The target, a vertebrate peptidylprolyl isomerase: MGVDLETISPGDGRTFPKKGQTCVVHYTGMLQNGRKFDSSRDRNKPFKFKIGRQEVIKGWEEGVAQMSLGQRAKLTCSPDVAYGATGHPGVIPPNATLIFDVELIRIE

The starting nanobody: EVQLLESGGGLVQPGGSLRLSCAASGFTIRLYYMSWVRQAPGKGPEWVSGIAAGNGYTYYADSVKGRFTISRDNSKNTLYLQMNSLRAEDTAVYYCARYDLVRPLSYEGSDYRGQGTLVTVSS

Backbone model:
């Protein structure tokens, strides 16, 4: 249950996002079967959000907060920290575990 | 600035057809999951149809499947909803919406949508 974080490439190990800061990331989102449903890398445009402001699903709020600057990690988000029993109509099925490849590029 | 402008709504008889348009600016619609959401009087919002980023695979709610067709024209940065065989229960304000599929369903700031266009199906 919740979010599991596995490091792909280490960050600096000391600079972590704080509530209200803007995180600048690249990500690819996948279902457990590997099907991609979204990617900022496909858009060649980093995604920005303010951490601690409920701008992203709970798994990202918790998971990205544990990432240091420059880190690339795999976030495995159980349904309770993603879209739950509702899913996201037409794209994310109910009760789906989501896998995100996330790189924390910058904190602003 | 991201902007979405819906148009094409109106009064139509049961069994009739309408085509809704959504002109997008400030972003490229091909790169995002785009959808139509409707809100009937006194009810919460209901997702109607969506079209995937990139490959353009289409999705439909069971209530509209076979009657509605979502499409987009990437050269005009415009999303469409062709609505056929309209019924009284299709009466609603229809919104187009852009999603970043990392946002919670309740997030209003990432759920960019326009003012909506009213569709009334009545004899």

The site is a pocket lined by target Y27, F47, W60 and F100, with E55 and the Y83–V91 loop around it. The nanobody's CDR3 reaches inside, while CDR1, CDR2 and framework W47 meet the rim.

All structures and binding effects here come from computation, not experiment. Numbering is sequential, not an antibody scheme, and residues are the nanobody's unless marked as the target's. Each design modifies the template, meaning the best sequence so far.

## Design 1

D100N and L105D change residues resting on target F47 and on target Y83, T86 and H88, respectively. The pair is predicted to harm binding. No reliable pose emerges, plausibly because aspartate puts charge where leucine covered aromatic rings.

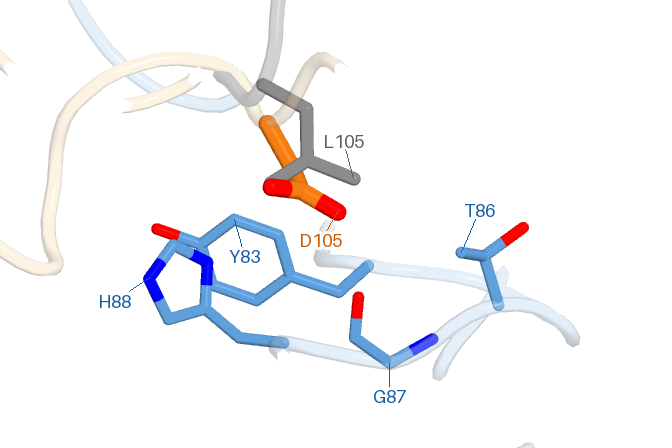
L105D (old side chain gray, new orange) beside target Y83, T86 and H88 (blue). Dashes in these pictures mark polar contacts in a single prediction; the description keeps to bonds found in a majority of the models.

## Design 2

Y59S, D100S and L101H alter the contacts with target G90, target F47, and target F37, D38, H88 and V91, respectively. They are expected to weaken binding. The pose is uncertain, but histidine may be too polar for leucine's largely hydrophobic slot.

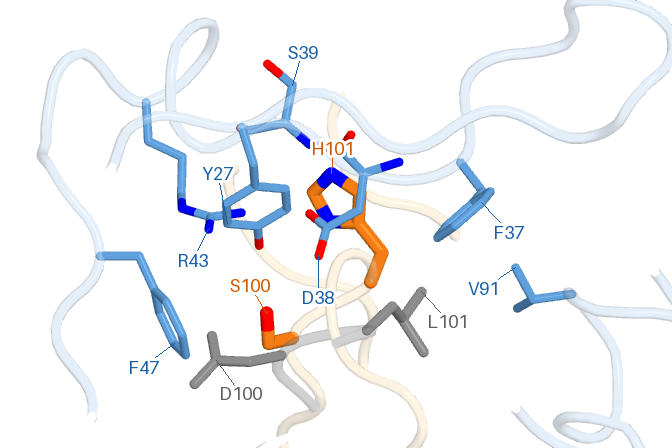
L101H and D100S, overlaid on the template's pose, near target F37, D38, F47 and V91.

## Design 3

V102S replaces the valine seated among target Y27, F47, W60 and F100, and Y107T the tyrosine against target E55. Carrying both, the nanobody is modelled as binding less well than the template. It cannot be placed confidently; burying a hydroxyl in that aromatic pocket is probably costly.

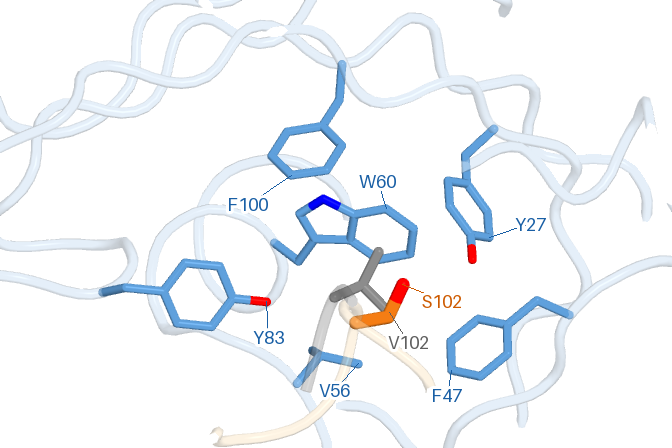
V102S among target Y27, F47, W60 and F100.

## Design 4

R103L and Y107E change two neighbours of target E55. Y107 leans on it, while R103 forms a salt bridge with it, hydrogen-bonds to its backbone and touches target F47. The predicted effect is weaker binding. With no dependable pose, my guess is that losing a cation and adding an acid beside a glutamate is unfavorable.

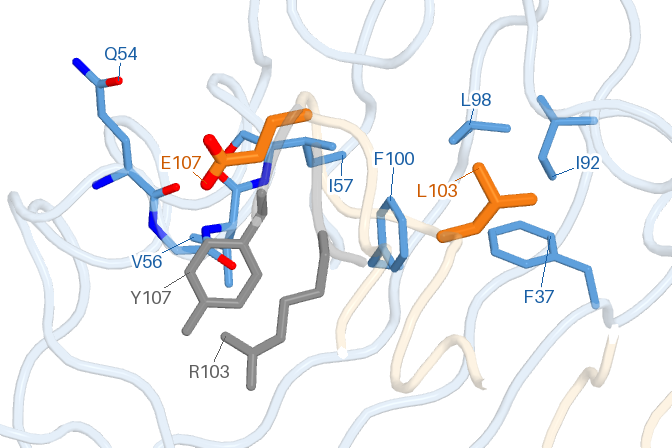
R103L and Y107E, overlaid on the template's pose, near target Q54, E55 and V56.

## Design 5

G54Y and Y57S in CDR2, plus D111Y in CDR3, replace residues with no consistent target contact. The set is predicted to be highly beneficial and becomes the template.

Y54 lies against target K36 and D42 and hydrogen-bonds to the latter, S57 grazes target R35, and Y111 stays out of contact. N55 gains a hydrogen bond to target R35, although R103 loses its salt bridge. The surface newly covered by Y54 is the likeliest explanation, but the mutations are not tested separately.

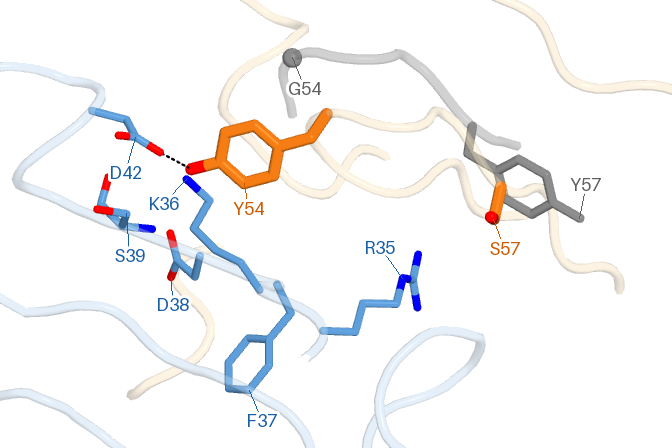
G54Y and Y57S beside target R35, K36 and D42.

## Design 6

Y59T removes a ring that touches target G90 and now hydrogen-bonds to target R35; P104N removes a proline against target E55, V56 and I57. They are expected to leave binding about as is, so the template stays.

T59 still reaches target G90, and N104 hydrogen-bonds to the target backbone from Q54 to V56. R103's salt bridge returns, while positions 55 and 59 lose their bonds to target R35. Gains and losses may simply cancel.

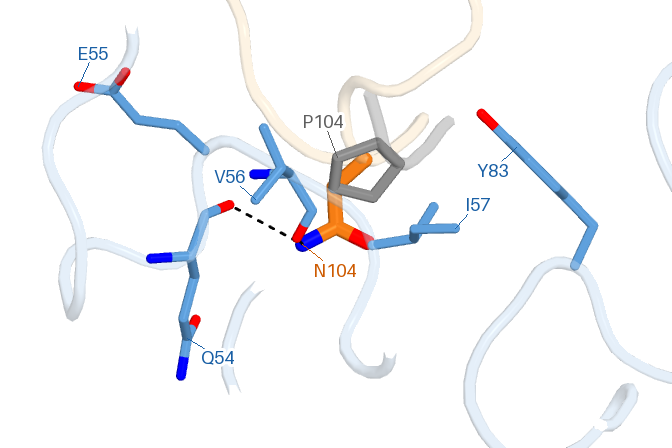
P104N beside target Q54, E55, V56 and I57.

## Design 7

Y99S takes a ring off target H88, and R103Y replaces the arginine spanning target F47 and E55. With these, predicted binding is severely impaired relative to the template. No clear pose results; tyrosine presumably cannot reproduce arginine's flexible reach, and serine may leave a gap.

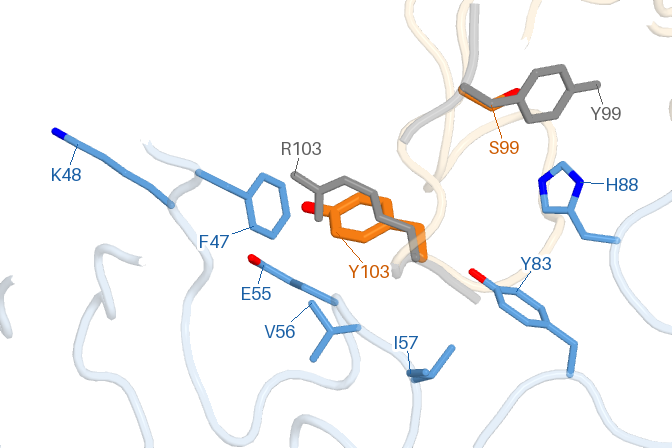
R103Y and Y99S near target F47, E55 and H88.

## Design 8

Y54F drops the hydroxyl from the tyrosine bonded to target D42, and D100I replaces the acid against target F47. Binding is predicted to get stronger, and both mutations carry forward.

F54 contacts target K36, D38 and D42, I100 stays on target F47, and R103 regains its salt bridge. The hydrogen bond at 54 looks dispensable, and isoleucine should suit an aromatic neighbour better than aspartate, though either mutation could supply the gain.

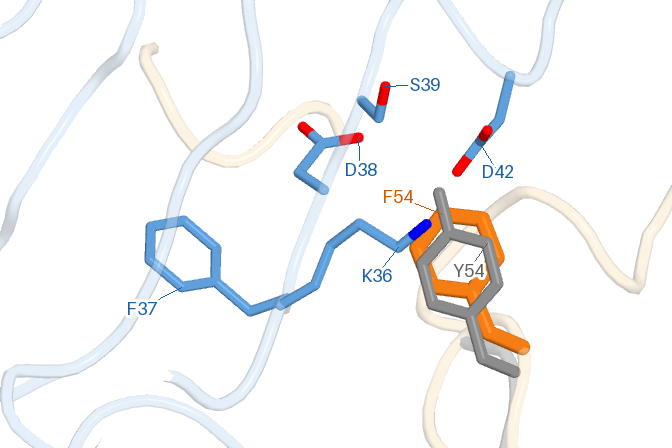
Y54F against target K36, D38 and D42.

## Design 9

F54N removes that ring from target K36, D38 and D42, R103K shortens the partner of target E55, and L105V trims the residue on target Y83 and H88. The combination is computed to be very harmful.

V105 keeps its neighbours, but N54 only brushes target D42, and K103 loses both the salt bridge and the hydrogen bond to target E55. Positive charge alone seems insufficient to hold those contacts.

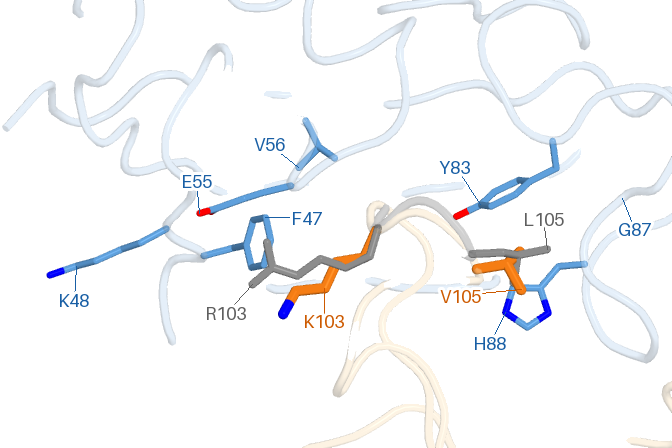
R103K and L105V near target F47, E55, Y83 and H88.

## Design 10

R103L and Y107D change side chains engaging target E55, while L105R changes the leucine on target Y83 and H88. They are expected to weaken binding greatly. There is no trustworthy pose, but the charge balance around target E55 probably suffers as in design 4.

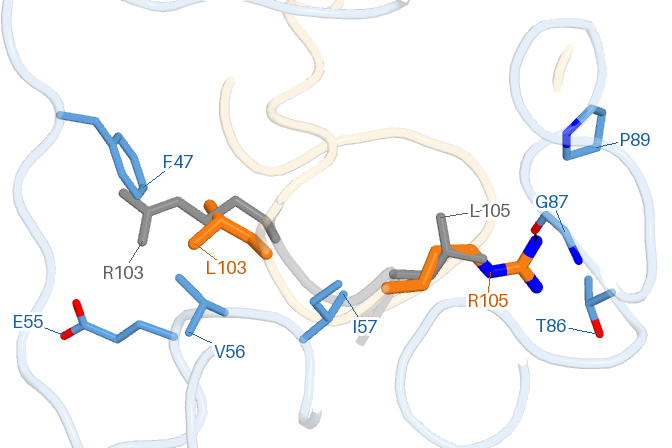
R103L and L105R near target F47, E55, T86 and P89.

## Design 11

S57A removes a hydroxyl now bonded to target R35, alongside R103K at target E55 and L105E at target Y83 and H88. This nanobody is modelled as a far poorer binder than the template. Its placement is unresolved, though lysine at 103 and an acid at 105 both echo earlier losses.

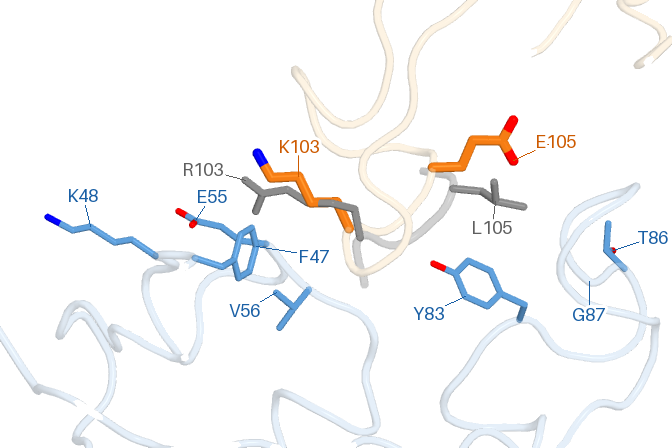
R103K and L105E near target F47, E55 and Y83.

## Design 12

F54Q replaces the ring on target K36, D38 and D42, and L105F enlarges the residue on target Y83 and H88. The predicted result is weaker binding. F105 keeps its contacts and adds target G87, whereas Q54 scarcely reaches target D42, so lost packing at 54 is my main suspect.

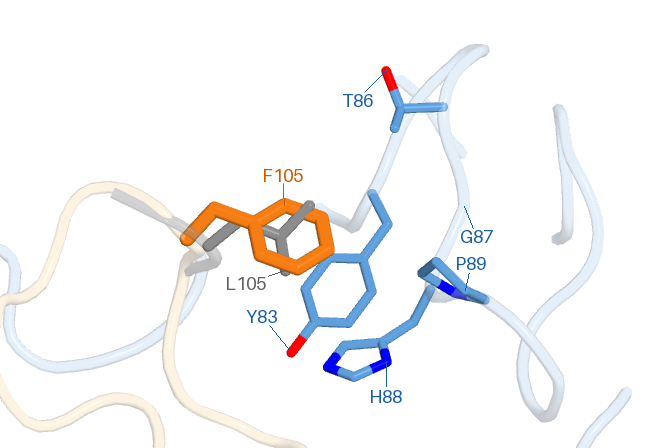
L105F beside target Y83, G87 and H88.

## Design 13

N55D and S57N change residues that each hydrogen-bond to target R35. The pair is predicted to benefit binding and joins the template. D55 forms a salt bridge with target R35, which N57 only skims. Pairing charges with that arginine plausibly outweighs the neutral hydrogen bonds given up.

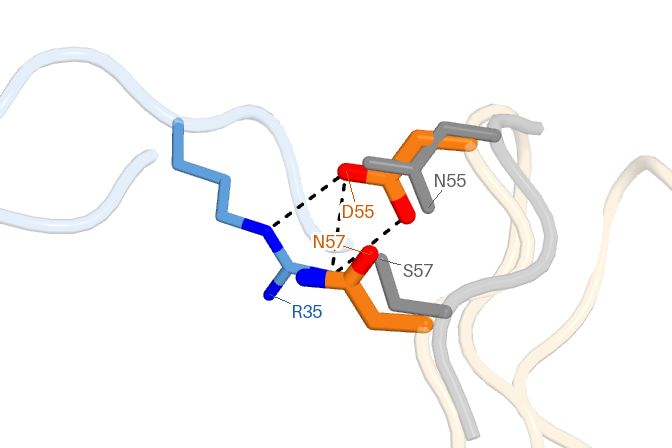
N55D and S57N beside target R35.

## Design 14

Y99S and Y107A strip the rings from target H88 and E55, respectively. They are expected to weaken binding sharply. No convincing pose is found. Y99S also appears in design 7, suggesting that Y99 matters, perhaps by bracing CDR3 as well.

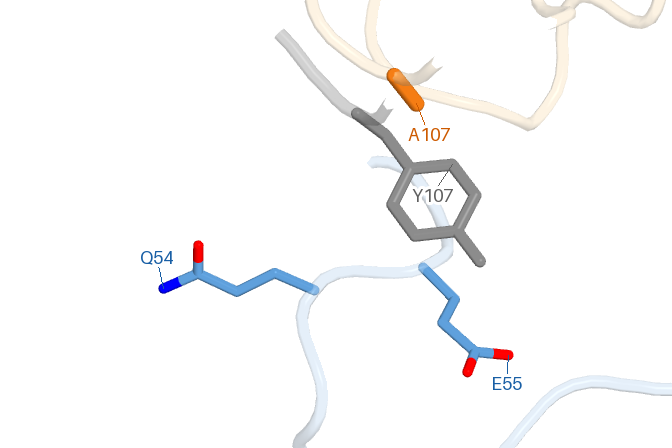
Y107A near target Q54 and E55.

## Design 15

I29V and A52I alter residues without stable target contacts, while L105P replaces a leucine now on target H88 and P89. Carrying all three, the nanobody falls below the template in predicted binding.

V29 remains out of contact, I52 reaches target V91, and P105 touches target Y83 instead of leucine's partners. Proline may cost packing or strain the loop, but the contacts do not single out a cause.

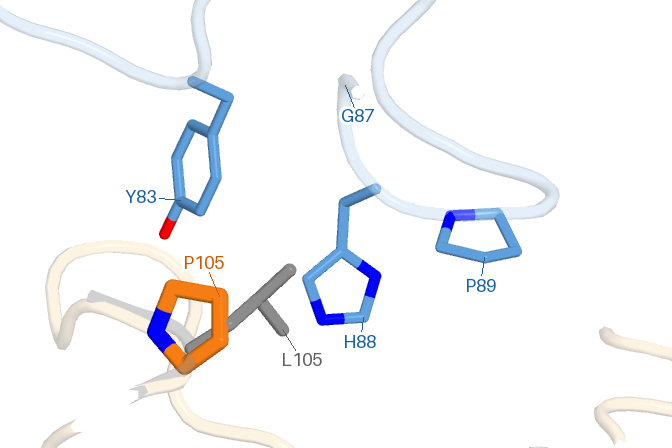
L105P near target Y83, H88 and P89.

## Design 16

V102F enlarges the valine in the target's aromatic pocket, and R103E reverses the charge facing target E55. Binding is expected to get much weaker. Without a credible pose, crowding in the pocket and repulsion at its edge are reasonable guesses.

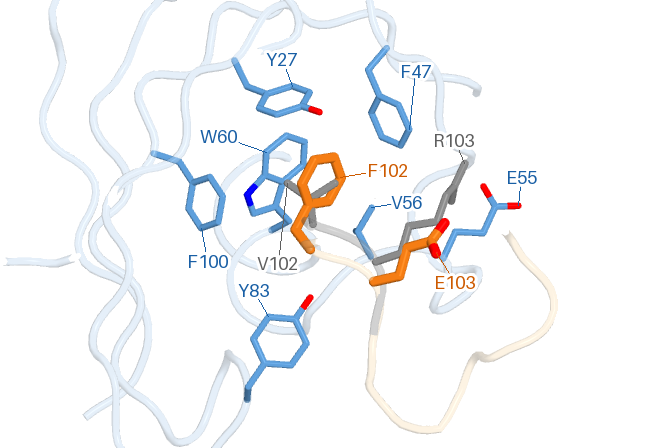
V102F and R103E near target Y27, F47, E55 and W60.

## Design 17

Y59S shrinks the residue on target G90 and V91, and Y107K replaces the ring on target E55. The pair is computed to be roughly inconsequential and is not kept.

S59 hardly meets target G90, K107 has no lasting contact, and R103's salt bridge disappears. Y33 picks up target G90, but the contacts do not fully explain the tolerance.

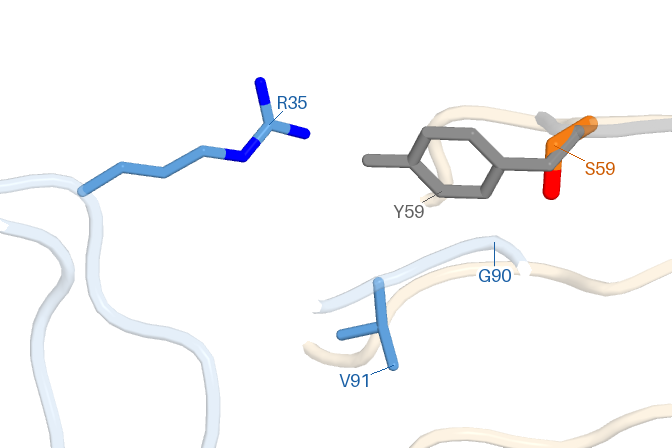
Y59S near target R35, G90 and V91.

## What the predictions favor

The best overall is design 13, predicted to bind far better than the start: EVQLLESGGGLVQPGGSLRLSCAASGFTIRLYYMSWVRQAPGKGPEWVSGIAAFDGNTYYADSVKGRFTISRDNSKNTLYLQMNSLRAEDTAVYYCARYILVRPLSYEGSYYRGQGTLVTVSS

Relative to the start, it carries G54F, N55D, Y57N, D100I and D111Y.

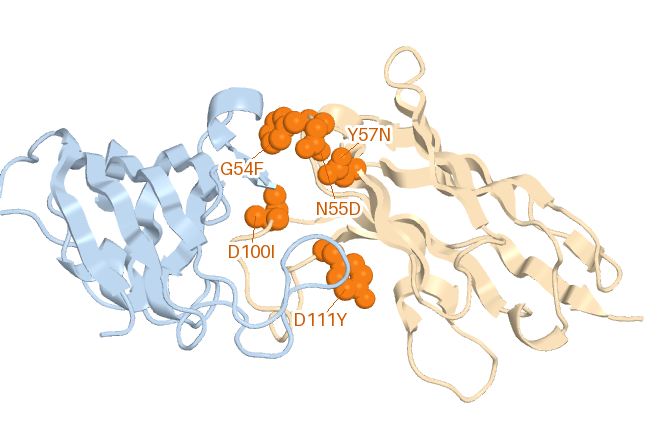
The final complex, with the target pale blue, the nanobody pale orange and side chains that differ from the start as orange spheres.

The predictions favor a hydrophobic CDR3 core: compact V102 in the aromatic pocket, L101 beside target F37 and V91, I100 on target F47, and Y99 and L105 against target H88. They also favor arginine at 103. Every design replacing it ranks lower, although always with other mutations present. Its salt bridge comes and goes, so its shape and hydrogen bond to the backbone of target E55 may matter more.

In CDR2, the preferred combination is an aromatic ring at 54 over target K36 and D42, with an acid at 55 facing target R35. Positions 59, 104 and 107 appear more forgiving. As far as these combined mutations can show, avoid polar or bulky replacements at 102, histidine at 101, serine at 99, charge or proline at 105, amide side chains at 54, and acids facing target E55.